One arginine, on a strand of the ribonuclease P protein component from Oceanidesulfovibrio, meets both acidic and hydrophobic side chains of a 93-residue minibinder. That protein is our target. Nothing here has been measured: every structure and every effect on binding is a model's prediction.

The target's sequence: MLNLSQGLRIRKRPEYLVCYEEGRRFASRSFMVFARVCPCDEPGFRFGMAVSKKVGSAVRRNRVKRLIREFFRLRQVGIREGVAKLSAVAGAPVCLEFVCVVKRSARPESMDLAVVDEELWPVVNKVVKTMGKRLGGDPAHRDVQGARRNQPSGN

The starting binder's sequence: MSSREKLERALELLKEIREEDLSDDEKERKLDEVLDLLDEVRDEFERKHPIKTPSQAAVEAKFGKLFSMYAMNGLDADVDEMERNVRFILERI

A model of the two together, with the target as the first chain:
Amino acid sequence: MLNLSQGLRIRKRPEYLVCYEEGRRFASRSFMVFARVCPCDEPGFRFGMAVSKKVGSAVRRNRVKRLIREFFRLRQVGIREGVAKLSAVAGAPVCLEFVCVVKRSARPESMDLAVVDEELWPVVNKVVKTMGKRLGGDPAHRDVQGARRNQPSGN
Amino acid sequence: MSSREKLERALELLKEIREEDLSDDEKERKLDEVLDLLDEVRDEFERKHPIKTPSQAAVEAKFGKLFSMYAMNGLDADVDEMERNVRFILERI
């Protein structure tokens, strides 16, 4: 099993907000996953977790967080393969960012890694497919040009 | 369903959440449906407007605001503010 790099975690609140506001939402029974593609120096992915106190006790919340981290650790090679496909479609290195929001309806006490993998792996695959279609159509030119508007030249 | 009909349905769901005595599970299901409808309208809006005027950029930002409100607040999201943002989109599509 592969170790999970420390740099894969999204840590800062503004990075969470960008993912919520600019990303795309994907849902399963227990999770809302916000995902975005962004340019980066080398292909990769990062992930964050949001677990409301309404999900349960600190022990239960930490259990869900641990299971999500384990999911990303075990699937990281497959996720990087998806990122490589997206980078190829984009013609430039891109990164995937995921924020997993744990829904109130989650049942932490009945979750194990198999349950989390069964829910999240199809979501990751749908993220890669959806982002690939967006990049392959028009999104790559729009995203790369950012401001699709004429850049002002100084007079 | 057209994007207008989806937004009108979303407004109806938000009204039910505000006015009816709903369990938390019922509120969550209705909010999930609101977000699903908003996802579909956002997708159509982006297909129709790959290059956006400033007015259309303001509409796009409201989708992000709505998703962020629910992601951050869950069932505590301000339904009145959500309704105002959905109406903003409805009036400009």

The arginine is Arg25. The binder's second helix runs past it and the target's Arg24, Lys103 and Arg104, while the third helix covers the target's Leu17, Tyr20, Met32 and Phe34. Each design is made from, and compared with, the best so far, which we call the baseline.

## Glutamate at 72

If we change methionine 72 to glutamate in the binder's third helix, would you expect a stronger or weaker binder? Stronger, the model predicts. Methionine rests against the target's Leu17 and Tyr20. Glutamate keeps those contacts and adds a salt bridge to the target's Arg13, which probably explains the gain. This design becomes the baseline.

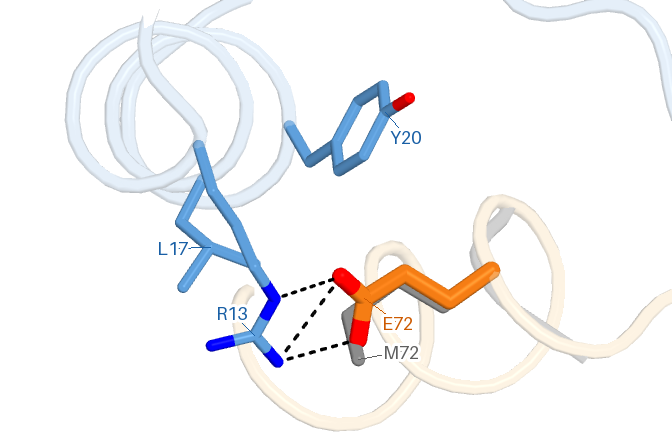
Methionine 72 to glutamate, with the old side chain in gray, the new one in orange, and the target's Arg13, Leu17 and Tyr20 in blue. Only one of the repeated predictions is pictured each time, with dashes for its possible hydrogen bonds; only those that persist from model to model count as bonds in the text.

## Phenylalanine at 72

What does changing glutamate 72 to phenylalanine do to complex formation? It is predicted to be disfavoured. The ring lies against the target's Arg13, Leu17 and Tyr20 but cannot form the salt bridge. Charge seems to be worth more here than hydrophobic surface, and Glu72 stays.

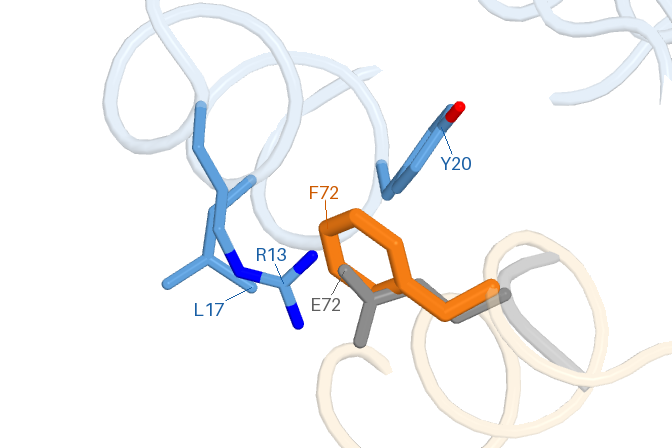
Glutamate 72 to phenylalanine, beside the target's Arg13, Leu17 and Tyr20.

## Leucine at 71

Next door, alanine 71 to leucine: good idea or bad idea? Bad idea; predicted binding drops sharply. Alanine tucks against the target's Tyr20 and Phe34, and with leucine the model cannot place the binder reliably. There is probably too little room for the larger side chain, so we keep alanine.

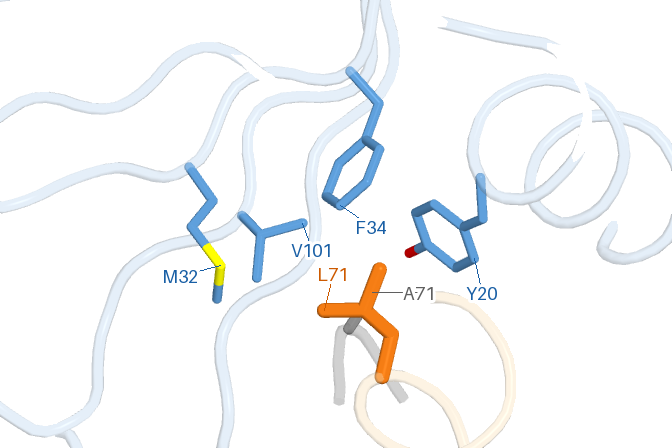
Alanine 71 to leucine, with the target's Tyr20, Met32, Phe34 and Val101.

## Positions 35, 42, 50 and 64

Suppose we change leucine 35 to glutamate and arginine 42 to asparagine in the second helix, proline 50 to tryptophan in a loop, and glycine 64 to histidine in the third helix. Stronger or weaker? Far weaker, by prediction, and the baseline stands.

Beforehand, Leu35 leans on the target's Arg25, Arg42 hydrogen-bonds to the target's backbone at Glu21 and Gly23, and Pro50 and Gly64 only graze the target. Afterwards there is no dependable bound arrangement, and we cannot blame any one substitution.

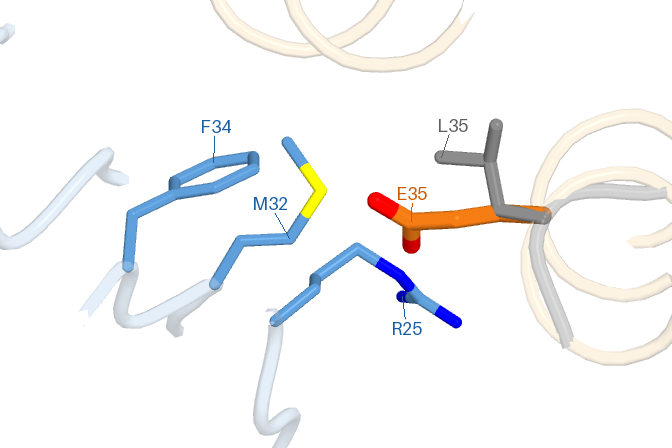
Leucine 35 to glutamate, laid onto the earlier design's pose, near the target's Arg25, Met32 and Phe34.

## Tyrosine at 42

Can you predict how arginine 42 to tyrosine, alone, affects complex formation? It is computed to be strongly disfavoured. The binder's arginine sits close to the target's Arg24, so removing a like charge might look helpful. But it also touches that residue and hydrogen-bonds to the target's backbone, whereas tyrosine merely brushes the target's Asn150. Those contacts apparently outweigh any repulsion, and Arg42 remains.

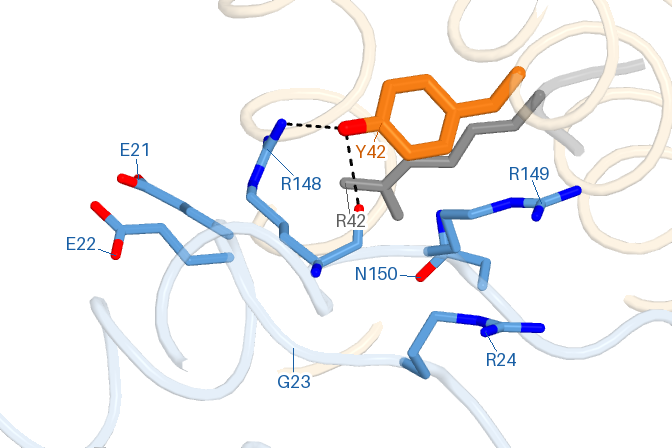
Arginine 42 to tyrosine, with target residues including Glu21, Gly23, Arg24 and Asn150.

## Isoleucine at 28

Is glutamate 28 to isoleucine, in the second helix, a good idea for binding? No; predicted affinity falls a long way. Glutamate lies against the target's Arg104 and hydrogen-bonds to its backbone. Isoleucine contacts Arg104 and Ser105, but its side chain offers neither a hydrogen bond nor a charge, which likely accounts for the loss. We keep Glu28.

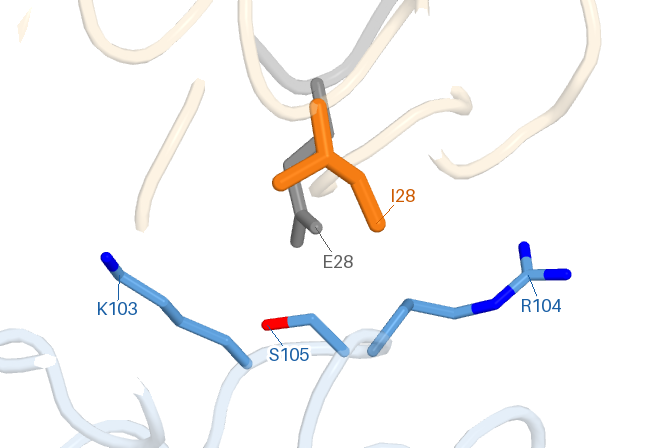
Glutamate 28 to isoleucine, by the target's Lys103, Arg104 and Ser105.

## Positions 24, 42, 64 and 67

Take aspartate 24 to glutamate and arginine 42 to tyrosine in the second helix, with glycine 64 to arginine and phenylalanine 67 to valine in the third. Would you expect a stronger or weaker binder? Much weaker, says the model, so none is kept.

Glu24 gains a salt bridge to the target's Arg104, and Arg64 reaches its Glu21. However, Tyr42 holds no lasting contact, Val67 keeps the target's Phe34 but loses Arg25, and the binder's Ser68 leaves Tyr20 and Glu21. Tyr42 is a plausible culprit, since it does harm alone, though the others may contribute.

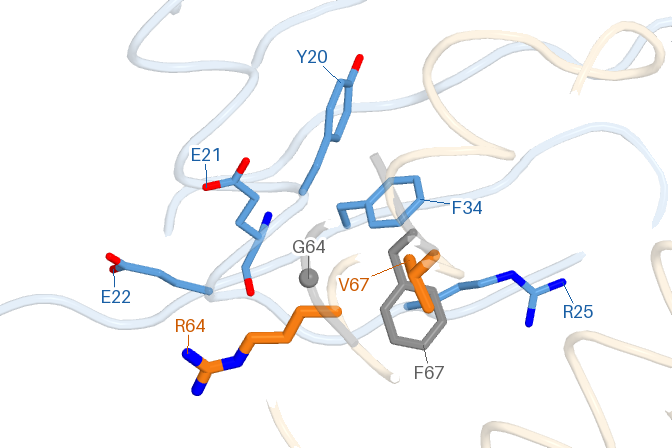
Phenylalanine 67 to valine and glycine 64 to arginine, with the target's Tyr20, Glu21, Arg25 and Phe34.

## Positions 28, 35, 42 and 72

What happens to complex formation with glutamate 28 to isoleucine, leucine 35 to valine, arginine 42 to serine and glutamate 72 to phenylalanine? It is predicted to be heavily disfavoured, and the baseline holds. No trustworthy complex emerges to inspect. The side chains that bond to the target's backbone and to its Arg13 are replaced together, and Ile28 and Phe72 each do harm alone, but we cannot apportion the loss.

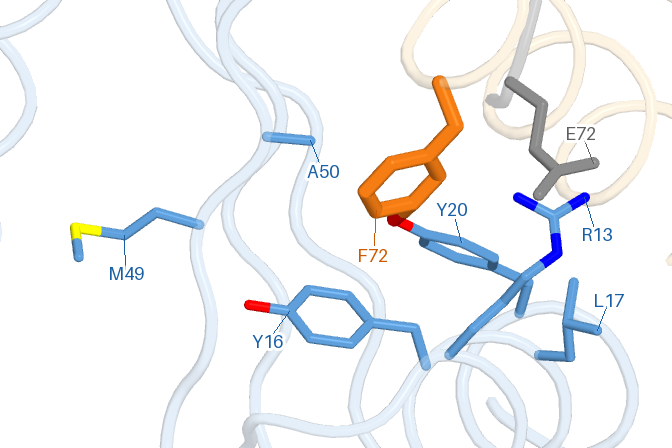
Glutamate 72 to phenylalanine, with target residues including Arg13, Tyr16, Leu17 and Tyr20.

## Methionine at 67

Phenylalanine 67 to methionine: good idea or bad? Good idea; predicted affinity rises, and this is our new baseline. The ring touches the target's Arg25 and Phe34, while methionine touches only Phe34, and the binder's Arg42 loses its hydrogen bond to Gly23. The contacts therefore do not explain the gain, although a flexible, unbranched chain may fit more comfortably.

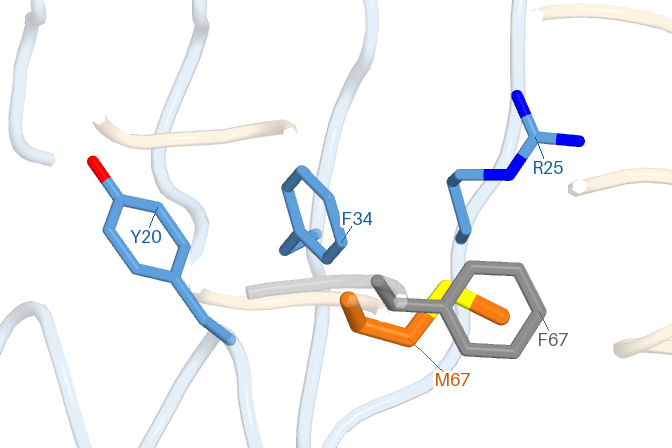
Phenylalanine 67 to methionine, among the target's Tyr20, Arg25 and Phe34.

## Valine at 43

If we change aspartate 43 to valine in the second helix, do you expect stronger or weaker binding? Neither; the prediction is comparable, and the baseline is unchanged. Aspartate forms a salt bridge with the target's Arg24, which valine hardly reaches. That bridge seems dispensable, perhaps because the binder's Glu46 also pairs with Arg24.

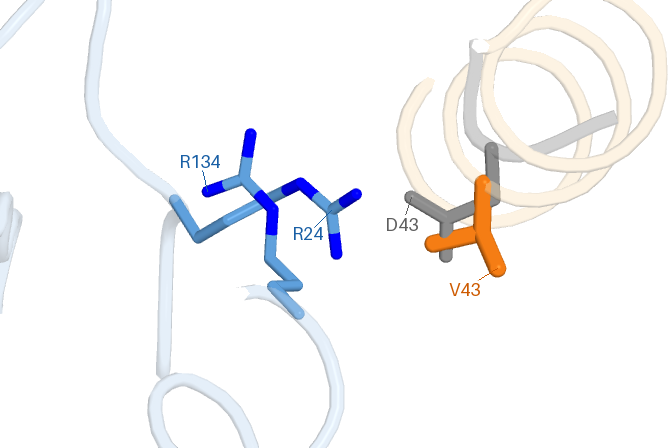
Aspartate 43 to valine, near the target's Arg24 and Arg134.

## Positions 32, 41, 43 and 51

Now combine aspartate 32 to glutamate, valine 41 to alanine and aspartate 43 to valine in the second helix with isoleucine 51 to glycine in a loop. How does complex formation respond? It is predicted to be favoured, and all four enter the baseline.

The longer Glu32 keeps the salt bridge to the target's Lys103 and now also lies against it. Positions 41 and 51 have no persistent target contact before or after, and Val43 again gives up the bridge to Arg24. Elsewhere, the target's Arg104 loses its contact with Asp24 and its backbone hydrogen bond with Glu28. Glu32 is a tempting explanation, but this design does not isolate it.

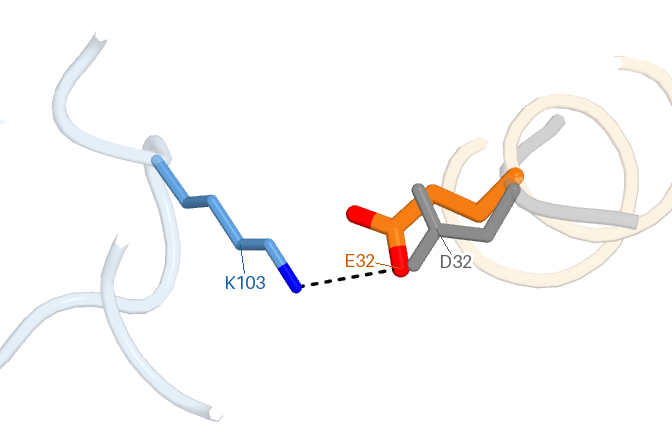
Aspartate 32 to glutamate, beside the target's Lys103.

## Glutamate at 71

How about alanine 71 to glutamate, a good idea or a bad one? A bad one; modelled binding falls steeply, and Ala71 stays. Where alanine nestles against the target's Tyr20 and Phe34, glutamate leaves the binder without a credible placement. A hydrophobic and a charged replacement both fare badly, which points to size as the shared problem.

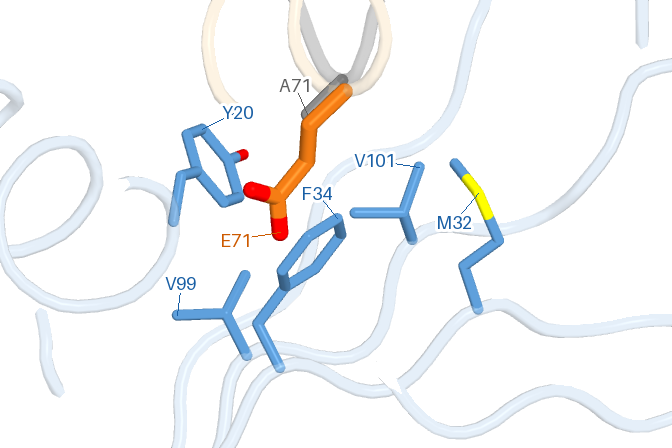
Alanine 71 to glutamate, laid onto the earlier design's pose, with the target's Tyr20, Met32, Phe34, Val99 and Val101.

## Asparagine at 36

Would you expect aspartate 36 to asparagine, in the second helix, to strengthen or weaken binding? Neither; predicted binding is about the same. The salt bridge to the target's Arg25 becomes a hydrogen bond, which may suffice because the binder's Asp39 also offers that arginine a charge. The baseline keeps Asp36.

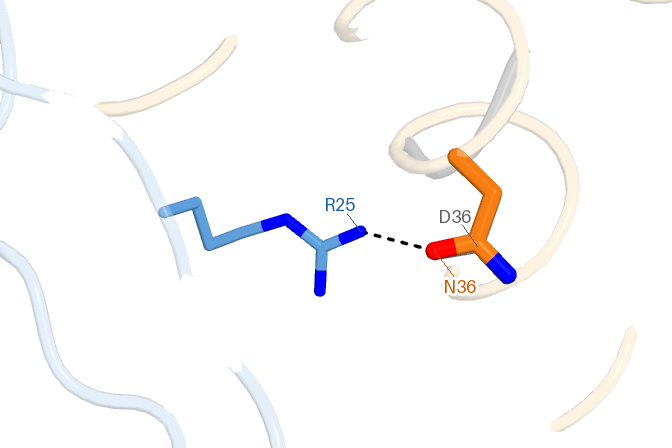
Aspartate 36 to asparagine, next to the target's Arg25.

## Glutamine at 32

What do you predict for complex formation when we change the binder's glutamate 32 to glutamine? It is disfavoured in the model, so Glu32 stays. The neutral amide leaves the target's Lys103 and hydrogen-bonds to Arg25 instead, while the binder's Glu28 loses the salt bridge it makes to Arg104 in the baseline. Glutamine is much the same size, so charge appears to be what matters.

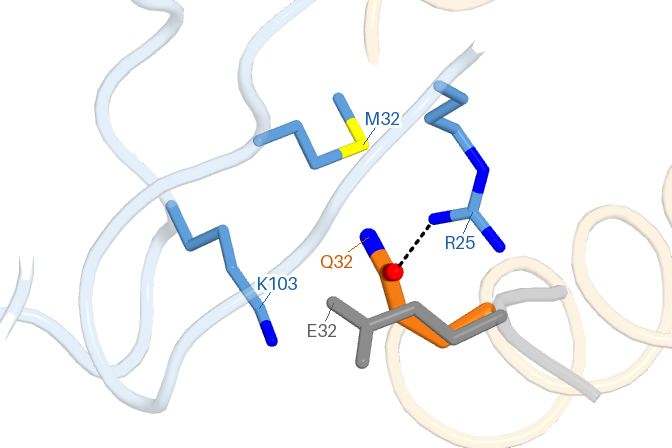
Glutamate 32 to glutamine, with the target's Arg25, Met32 and Lys103.

## Alanine at 32

And glutamate 32 to alanine: good idea or bad? Bad idea; computed binding drops, and we set it aside. Alanine loses both the salt bridge and the packing with the target's Lys103, and only skims Arg25. As with glutamine, the likely cost is the missing partner for that lysine.

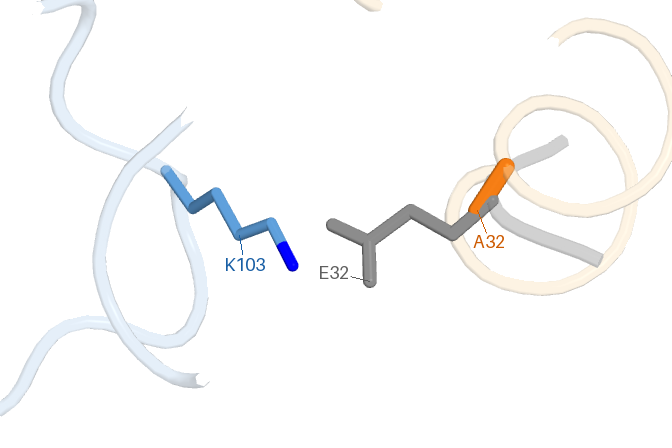
Glutamate 32 to alanine, near the target's Lys103.

## Arginine at 28

If we change glutamate 28 to arginine, is the modelled binder stronger or weaker? Far weaker, by prediction, so Glu28 remains. Glutamate rests on the target's Arg104 and pairs with its charge, whereas arginine contacts Ser105 instead. The binder shifts, and its Asp25 also loses a salt bridge to Arg104. Repulsion between the arginines is a reasonable inference, though the isoleucine design suggests that losing glutamate is costly in itself.

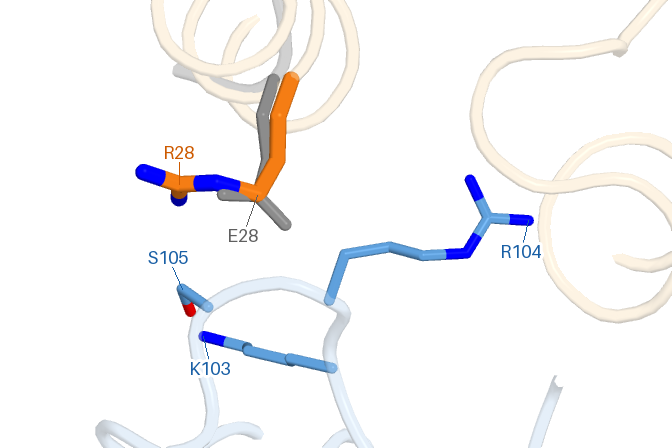
Glutamate 28 to arginine, by the target's Lys103, Arg104 and Ser105.

## Positions 28, 32, 50 and 75

Consider glutamate 28 to glutamine and glutamate 32 to serine, plus proline 50 to leucine and leucine 75 to tryptophan in the loops. Is complex formation favoured or disfavoured? It is predicted to be strongly disfavoured, and none is carried forward.

Gln28 scarcely meets the target's Arg104, and Ser32 lets go of Lys103. The binder's Asp25 and Met67 also lose Arg104 and Phe34, respectively. In the loops, position 50 still grazes the target's Asp138 and position 75 still rests on Arg104. Losing the acids would fit the earlier results, but the substitutions cannot be separated here.

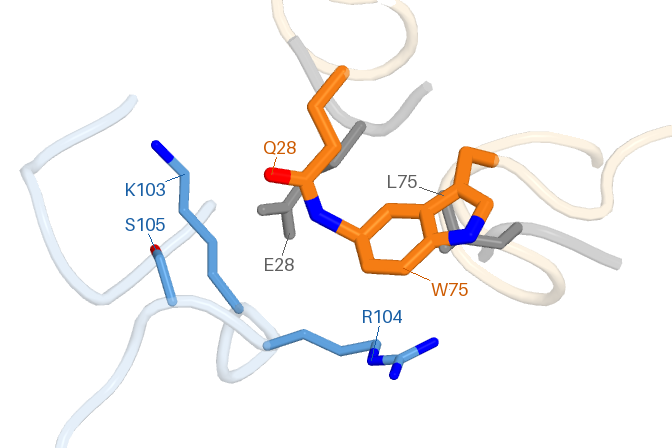
Glutamate 28 to glutamine and leucine 75 to tryptophan, with the target's Lys103, Arg104 and Ser105.

## What the target wants

The best design comes from the combined substitutions at 32, 41, 43 and 51, and is predicted to bind far better than the start. It carries Glu32, Ala41, Val43, Gly51, Met67 and Glu72.

Its sequence: MSSREKLERALELLKEIREEDLSDDEKERKLEEVLDLLDEARVEFERKHPGKTPSQAAVEAKFGKLMSMYAENGLDADVDEMERNVRFILERI

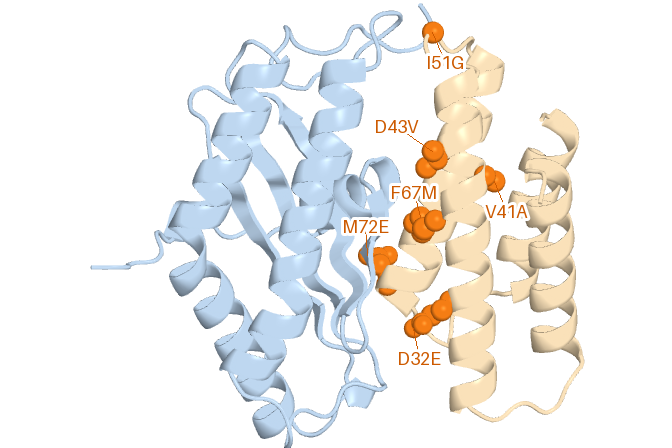
The whole final complex, with the target in pale blue, the binder in pale orange, and side chains that differ from the start as orange spheres.

So what do the predictions favour? Along the binder's second helix, they favour acids facing the target's basic residues: Asp25 and Glu28 at Arg104, Glu32 at Lys103, Asp36 and Asp39 at Arg25, and Glu46 at Arg24 and Arg134. These are not equally important, since replacing the glutamate at 28 or 32 is costly, while 36 tolerates asparagine and 43 tolerates valine. Amid the acids, they favour keeping Arg42, which bonds to the target's backbone.

On the third helix, they favour a small alanine at 71 against the target's Tyr20 and Phe34, methionine at 67 against Phe34, and glutamate at 72, which covers Leu17 and Tyr20 while reaching Arg13. They argue against enlarging position 71, placing an aromatic ring at 42 or 72, neutralising 32, or making 28 hydrophobic or positive.